# Tuning a helical minibinder against a Flavobacteriaceae cupin

The target is a cupin from Flavobacteriaceae, and the sequence used here may represent just one domain of the protein.

Target sequence: MNLKNIHSEDKAVQTKLLLKVEEGKVVSLQIAAGKQLKEHVSNVPAILICVSGKSVYKESSGETTLVTGDFVMINKDVKHEVDAITDSNFILVK

The starting design is a minibinder of 66 residues: MSEEEEYQRILEFIAIVIARAIMNPGAFERTMERYARLLEENGFPPSKVEKFRRLARAAFEVLRAQ

Folding the sequences together gives this model.
Amino acid sequence: MNLKNIHSEDKAVQTKLLLKVEEGKVVSLQIAAGKQLKEHVSNVPAILICVSGKSVYKESSGETTLVTGDFVMINKDVKHEVDAITDSNFILVK
Amino acid sequence: MSEEEEYQRILEFIAIVIARAIMNPGAFERTMERYARLLEENGFPPSKVEKFRRLARAAFEVLRAQ
Repeated sequence: MNLKNIHSEDKAVQTKLLLKVEEGKVVSLQIAAGKQLKEHVSNVPAILICVSGKSVYKESSGETTLVTGDFVMINKDVKHEVDAITDSNFILVK
Repeated sequence: MSEEEEYQRILEFIAIVIARAIMNPGAFERTMERYARLLEENGFPPSKVEKFRRLARAAFEVLRAQ
């Protein structure tokens, strides 16, 4: 799979639902270099997995740099944002 | 452990399995089963261990299917 190729819009931040099952769903997220997923709150716990690129995940408790293979837990009701240093692709499991 | 804490642990294990599978796709099944066994050893019931397997497989299949 090449996650870079499934996002067809000319937008800095794109999401696409890849799969939904009874237990949860898998979502593709792409953030262009120098852009950010602006601060928002998740209403369910999720995990953000970096597939390619380099980015910084930010929340009130601190920051985590993400490169290929890195991941973070996004806790329910926590404000967070993601700043892409390079073109970055992620998988969200929630 | 609360149900939310159990779900967060399952998501954490899925992340580890998927992150390793990104680096070494051929090891996915072995890695997933290793973490399934760790969940069992930590007292997770069979139904929650199977939910872990199903979510991990679903995420990996999406990574492979393109």

The site lies mostly on the target's β-strands, which present nonpolar side chains such as Leu18, Leu19, Val26, Ile47, Ile49, Phe71, Met73 and Val93. Target loops add Glu23, Pro45 and Asn75. The binder meets this surface with its first and third helices.

All structures here are modeled, so read every effect on binding as a prediction rather than a measurement. Each round makes one or more swaps in the parent sequence, meaning the best binder so far, and is judged against it.

## Round 1: A19V+A58L

With A19V+A58L, predicted affinity is much higher. In helix 1, binder Ala19 touches only target Phe71, while valine also reaches Gly69. In helix 3, binder Ala58 rests on target Leu19, and leucine extends that contact to Val21 and Val26. Elsewhere, binder Glu4 and Glu12 now meet target Pro45 and Met73, respectively, and binder Lys51 gains a hydrogen bond to the backbone of target Glu23.

The larger nonpolar side chains probably fill space that alanine leaves empty, though neither swap can be credited separately. Both enter the parent sequence.

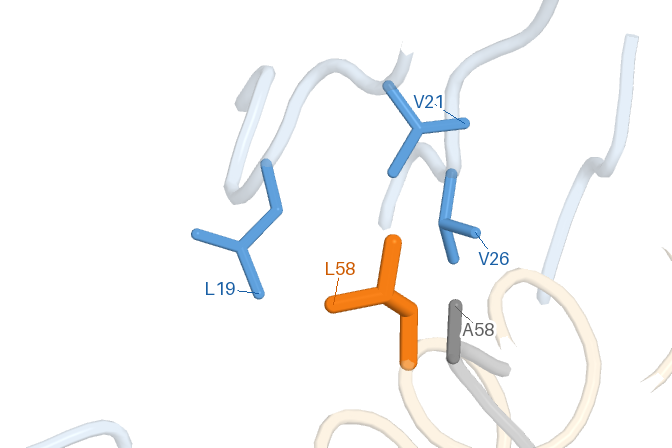
A58L beside target Leu19, Val21 and Val26, with the old side chain in gray, the new one in orange and target residues in blue. Each close-up shows one of several predicted models, with close polar atoms joined by dashes; the text goes by what most predictions agree on, which may be fewer bonds.

## Round 2: A15Y+V62I

A15Y+V62I gives much lower predicted affinity and is dropped. In the parent sequence, Ala15 sits against target Ile47, Ile49 and Phe71, and binder Val62 against target Leu18, Val26 and Ile91. The variant cannot be placed reliably, so its contacts are unknown. Both swaps add bulk, which suggests crowding at either position or both.

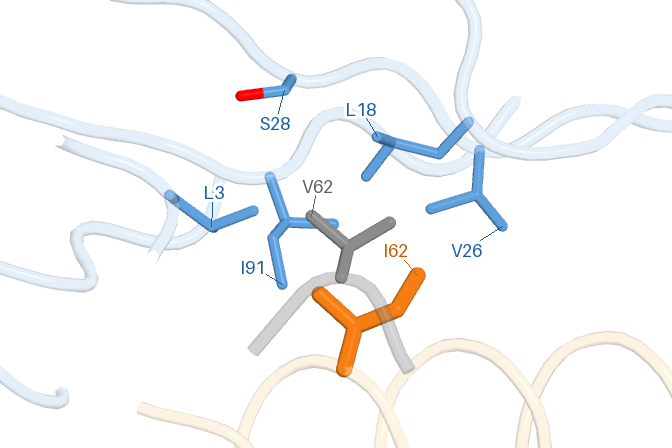
V62I with target Leu18, Val26, Ser28 and Ile91.

## Round 3: Y7F

After Y7F, predicted affinity is far lower. Binder Tyr7, in helix 1, leans on target Lys94 and forms a hydrogen bond with its backbone. Phenylalanine keeps the ring but lacks the hydroxyl, and no dependable bound arrangement emerges. Losing that bond is a plausible cause, and tyrosine stays.

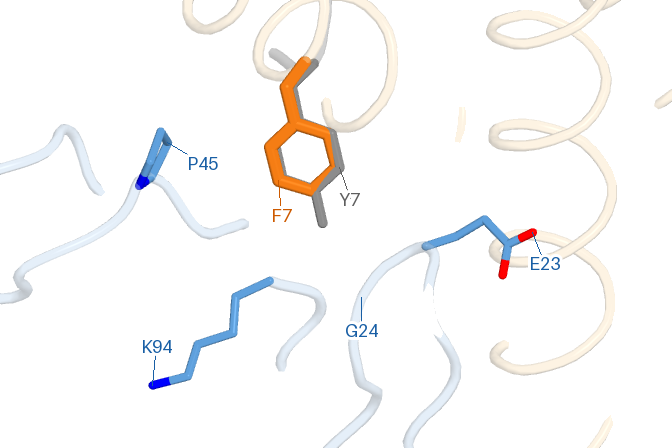
Y7F with target Glu23, Gly24, Pro45 and Lys94.

## Round 4: V62I

V62I alone makes predicted affinity much lower. Isoleucine adds just one carbon where binder Val62, in helix 3, meets target Leu18, Val26 and Ile91, yet the binder's placement becomes uncertain. This patch seems to have little spare room, and valine is retained. The swap could account for round 2 by itself, leaving the effect of A15Y unresolved.

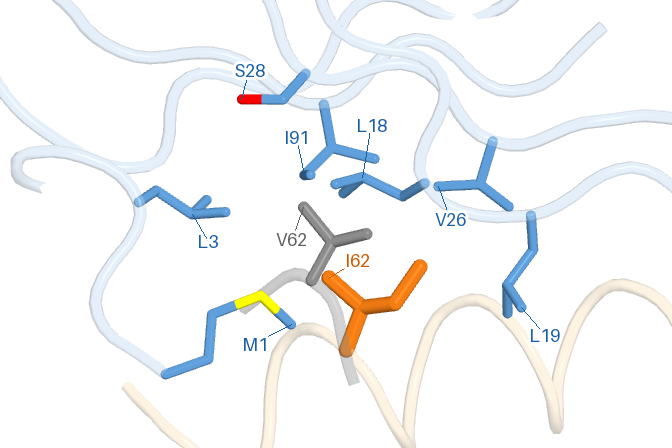
V62I among target Leu3, Leu18, Leu19, Val26 and Ile91.

## Round 5: Q8W

Q8W leaves predicted affinity far lower than that of the parent sequence. Binder Gln8, in helix 1, lies against target Pro45 and Met73, whereas the tryptophan variant has no well-defined position on the target. A broad, rigid ring may fit poorly where a slim polar side chain sits. The swap is discarded.

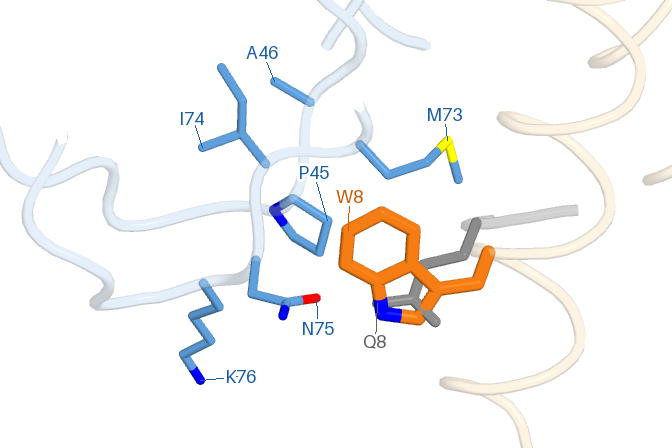
Q8W near target Pro45, Met73 and Asn75.

## Round 6: A15R

For A15R, predicted affinity is much lower, so alanine remains. The methyl group of binder Ala15 faces target Ile47, Ile49 and Phe71 from helix 1. Arginine yields no trustworthy complex, probably because it forces a long, charged side chain into a snug nonpolar patch. Burying a charge is costly when nothing replaces the water around it.

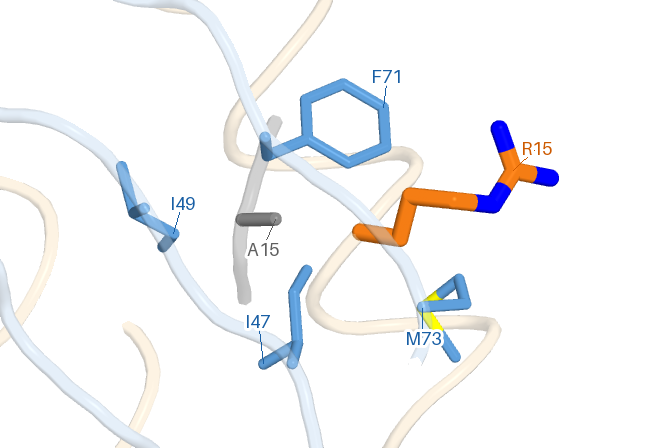
A15R with target Ile47, Ile49, Phe71 and Met73.

## Round 7: E12T

E12T brings higher predicted affinity and joins the parent sequence. Binder Glu12, in helix 1, rests on target Met73, while threonine only grazes target Ile47, Phe71 and Met73. The hydrogen bond from binder Lys51 to the backbone of target Glu23 also disappears. These contacts do not explain the gain. One possibility is that it helps to remove a negative charge from the edge of a nonpolar patch.

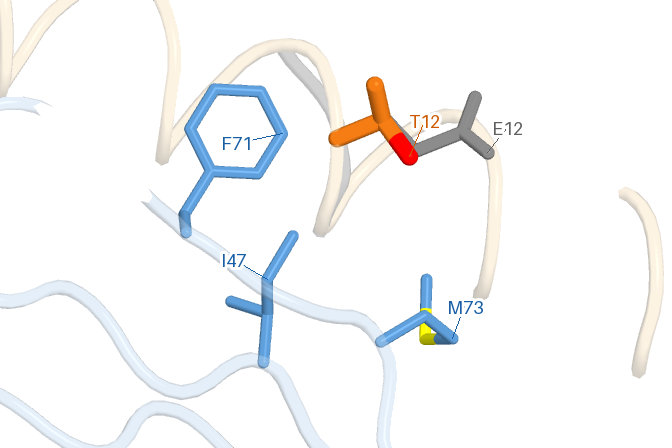
E12T beside target Ile47, Phe71 and Met73.

## Round 8: L11N+I22V

When L11N+I22V is introduced, predicted affinity is far lower, and neither swap is kept. Both lie in helix 1, where binder Leu11 nestles among target Pro45, Ala46, Ile47, Met73 and Val93, and binder Ile22 touches target Thr68. The variant's contacts cannot be read with confidence. Putting polar asparagine into leucine's greasy surroundings is a likely cause, but shortening binder residue 22 may contribute.

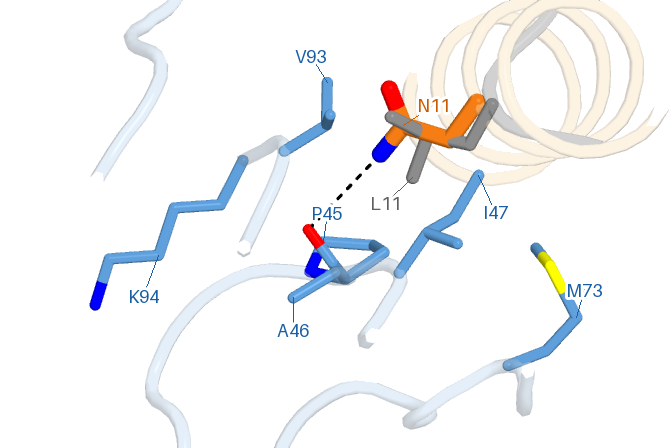
L11N among target Pro45, Ala46, Ile47, Met73 and Val93.

## Round 9: V19N

V19N results in much lower predicted affinity. Binder Val19 covers target Gly69 and Phe71, and with asparagine the model settles on no clear binding mode. The side chains are similar in size, so polarity is the likelier problem: an amide needs hydrogen-bond partners that a phenyl ring hardly supplies. Valine stays.

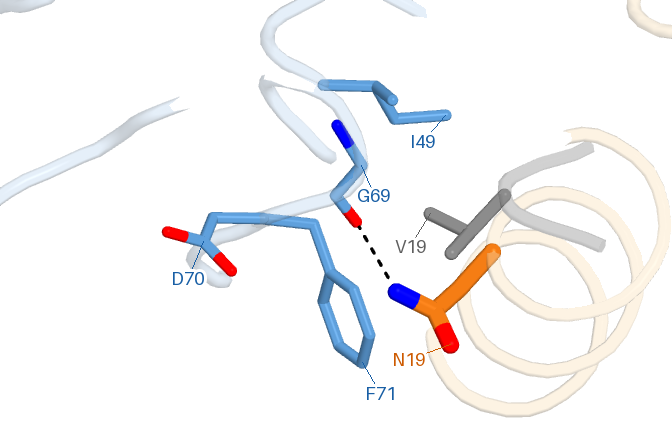
V19N with target Ile49, Gly69, Asp70 and Phe71.

## Round 10: V19P

With V19P, predicted affinity is again far lower, and the swap is rejected. No reliable interface replaces the one in which binder Val19 meets target Gly69 and Phe71. Proline is nonpolar, but it lacks the backbone NH used in helical hydrogen bonding and may distort helix 1. This position appears to need a residue that is both nonpolar and compatible with a helix.

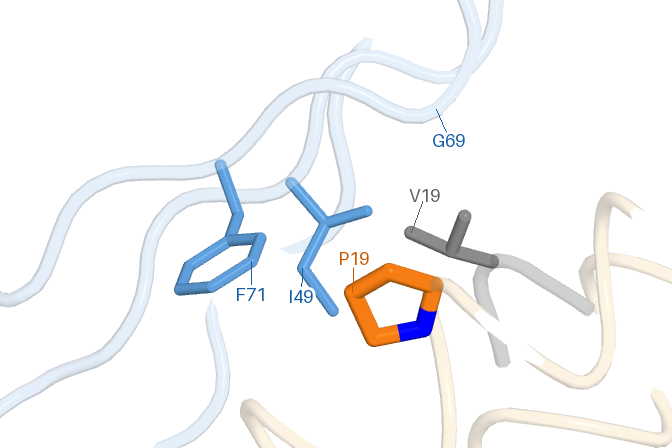
V19P beside target Ile49, Gly69 and Phe71.

## Round 11: I14V

I14V makes predicted affinity much lower. Binder Ile14, in helix 1, presses against target Val93, which the shorter valine scarcely reaches. Binder Ala59, in helix 3, also loses its contact with target Val26. Removing one carbon may therefore loosen local packing and alter how the other helix sits. Isoleucine is retained.

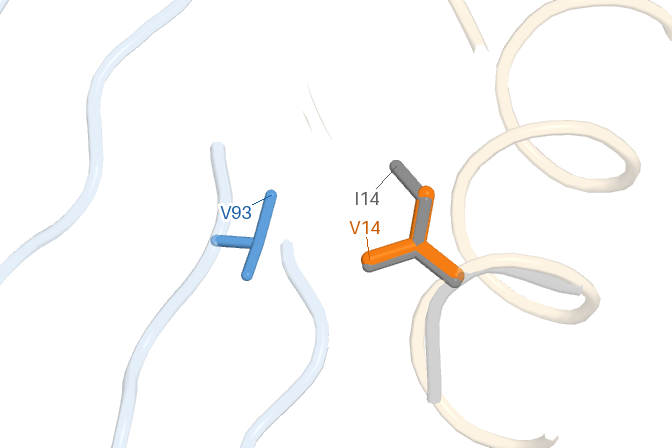
I14V next to target Val93.

## Round 12: K51R

After K51R, predicted affinity is higher, and arginine is carried forward. Binder Lys51, in helix 3, touches target Glu23 but has lacked its hydrogen bond since round 7. Arginine keeps the contact and restores a bond to that residue's backbone. Its longer reach and additional donor groups probably make the bond easier to form, while the charge stays positive.

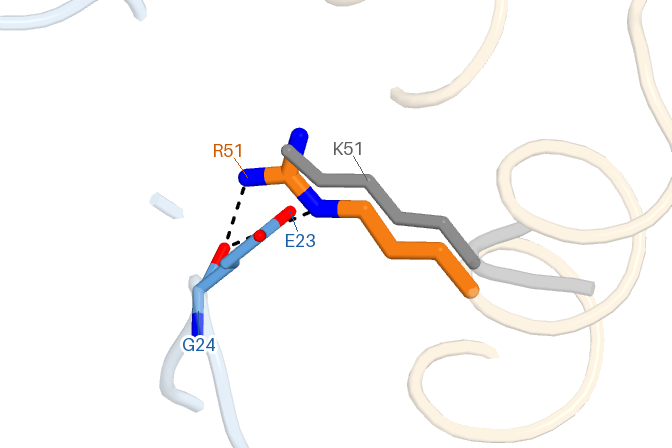
K51R beside target Glu23 and Gly24.

## Round 13: F52H+R64M

F52H+R64M gives far lower predicted affinity and is set aside. Neither Phe52 nor Arg64, both in binder helix 3, has a lasting contact with the target, yet the variant has no dependable placement. Direct contacts offer no explanation. The binder's own fold may be affected, but the two swaps cannot be separated here.

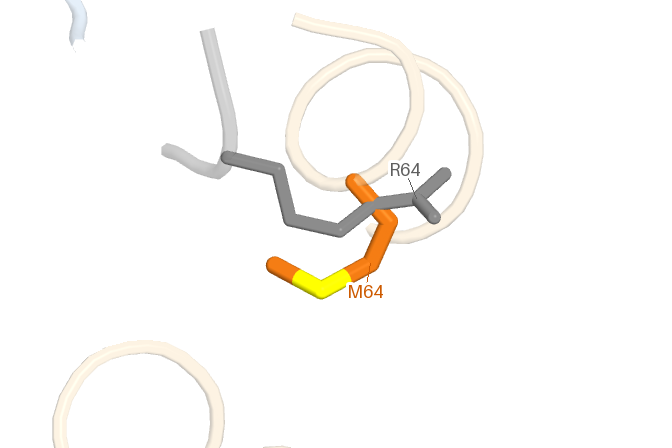
R64M, with no target residue near enough to be drawn.

## Round 14: R64Y

For R64Y, predicted affinity is much lower. Neither arginine nor tyrosine steadily touches the target from this position, but nearby contacts change. Binder Val62 loses its packing against target Ser28, binder Gln66 loses its hydrogen bond to the same serine, and binder Ala65 leaves target Leu3. Meanwhile, binder Arg54 and Leu55 gain contact with target Glu23.

This pattern suggests that helix 3 shifts at the expense of its far end. The parent sequence keeps arginine.

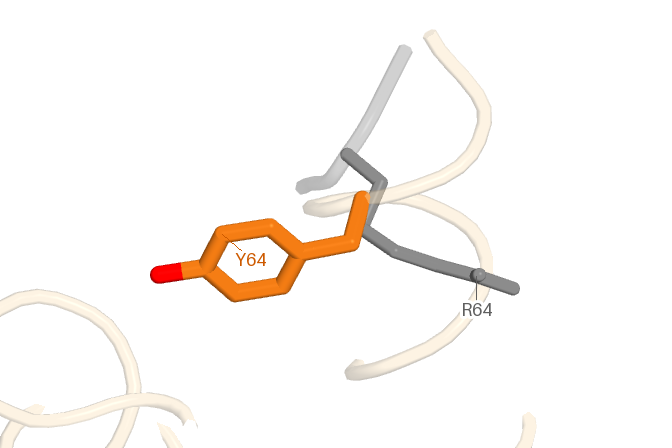
R64Y, with no target residue within drawing range.

## Round 15: V62I

V62I, now in the updated parent sequence, once more gives far lower predicted affinity. Binder Val62 here contacts target Leu18, Val26, Ser28 and Ile91, and isoleucine again leaves the complex poorly defined. The intervening E12T and K51R swaps do not relieve the apparent crowding, so valine remains.

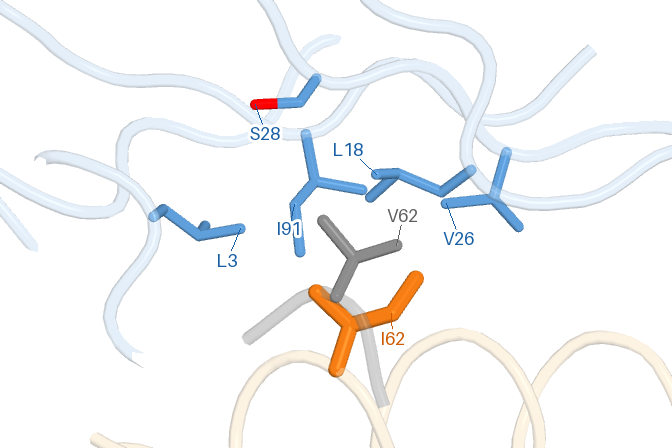
V62I with target Leu3, Leu18, Val26, Ser28 and Ile91.

## Round 16: L11E

With L11E, predicted affinity is much lower, and leucine stays. Binder Leu11 fills the space lined by target Pro45, Ala46, Ile47, Met73 and Val93, while the glutamate variant finds no convincing fit. These side chains offer nothing to balance a negative charge. That supports the suspicion from round 8 that polarity is unwelcome here.

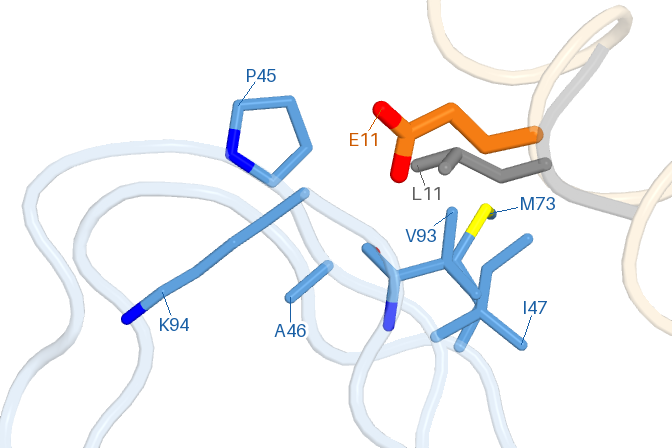
L11E among target Pro45, Ala46, Ile47, Met73 and Val93.

## Round 17: Q8I+R64Y

Q8I+R64Y leaves predicted affinity far lower, and the parent sequence is unchanged. Binder Gln8 at this stage forms a hydrogen bond with target Asn75 as well as touching Pro45 and Met73, while binder Arg64 has no persistent target partner. The variant's geometry is uncertain. Isoleucine's side chain cannot form that bond, but R64Y is already damaging alone, so the cost of Q8I is unknown.

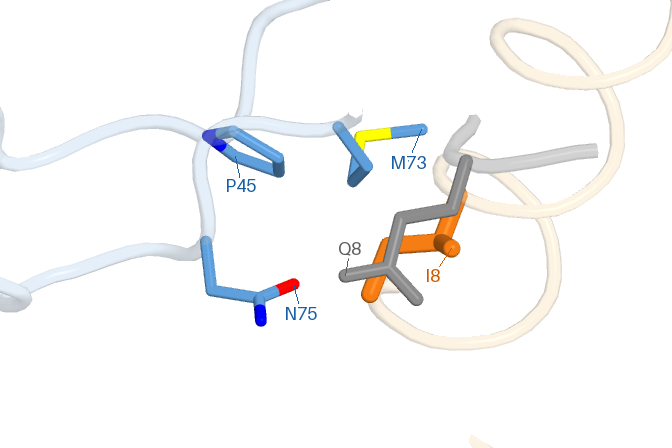
Q8I beside target Pro45, Met73 and Asn75.

## Round 18: L11Y

L11Y produces much lower predicted affinity and is not kept. The seating of binder Leu11 against target Pro45, Ala46, Ile47, Met73 and Val93 gives way to an unresolved interface. Tyrosine is larger and flatter, and it has a polar tip. Taken with the asparagine and glutamate variants, this suggests a need for both leucine's shape and its nonpolar character.

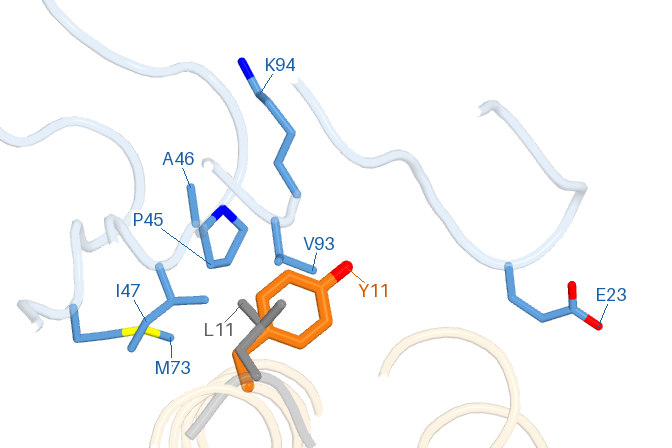
L11Y with target Pro45, Ile47, Met73, Val93 and Lys94.

## Round 19: A65F

After A65F, predicted affinity is essentially unchanged. Binder Ala65, at the end of helix 3, touches target Leu3, whereas phenylalanine makes no consistent target contact. The alanine contact seems to matter little, and the larger ring brings no evident benefit. The parent sequence keeps alanine.

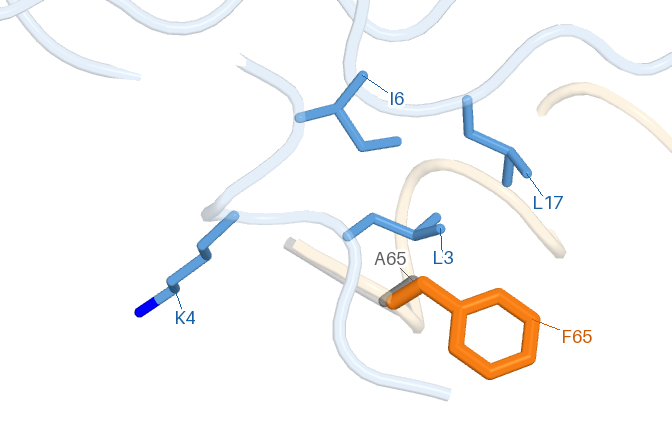
A65F near target Leu3, Lys4, Ile6 and Leu17.

## The final design

The best design is the one from round 12, carrying E12T+A19V+K51R+A58L. Its predicted affinity is much higher than that of the starting design, and its interface is modeled with confidence.

Final sequence: MSEEEEYQRILTFIAIVIVRAIMNPGAFERTMERYARLLEENGFPPSKVERFRRLARLAFEVLRAQ

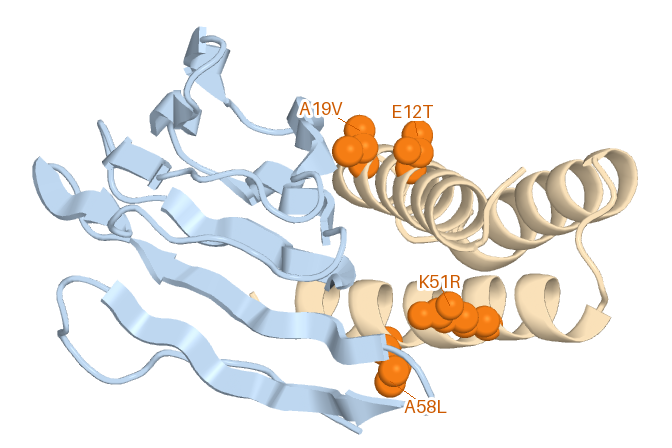
The final complex, with the target in pale blue, the binder in pale orange and side chains that differ from the start as orange spheres.

## What this target wants from a binder

The predictions favor closely fitted nonpolar side chains across the target's strands. On binder helix 1, that means leucine at 11 for the patch around target Ile47 and Met73, isoleucine at 14 to reach target Val93, and a small alanine at 15. On helix 3, binder Val62 suits the space by target Leu18, Val26 and Ile91. Binder Val19 and Leu58 are favored as a pair over alanines, the first covering target Gly69 and Phe71 and the second target Leu19, Val21 and Val26.

Around this core, the models favor side chains capable of hydrogen bonding: binder Arg51 for the backbone of target Glu23, binder Gln8 for target Asn75, and binder Tyr7 beside target Lys94, although the tyrosine shows only packing in the final model. Neutral threonine is preferred to glutamate at binder position 12.

The predictions argue against charge at binder positions 11 and 15, large rings at 8 and 11, and asparagine or proline at 19. Even one carbon more at 62 or one fewer at 14 sharply lowers predicted affinity. They also favor keeping binder Arg64, since a residue with no steady hold on the target may still influence how its helix sits.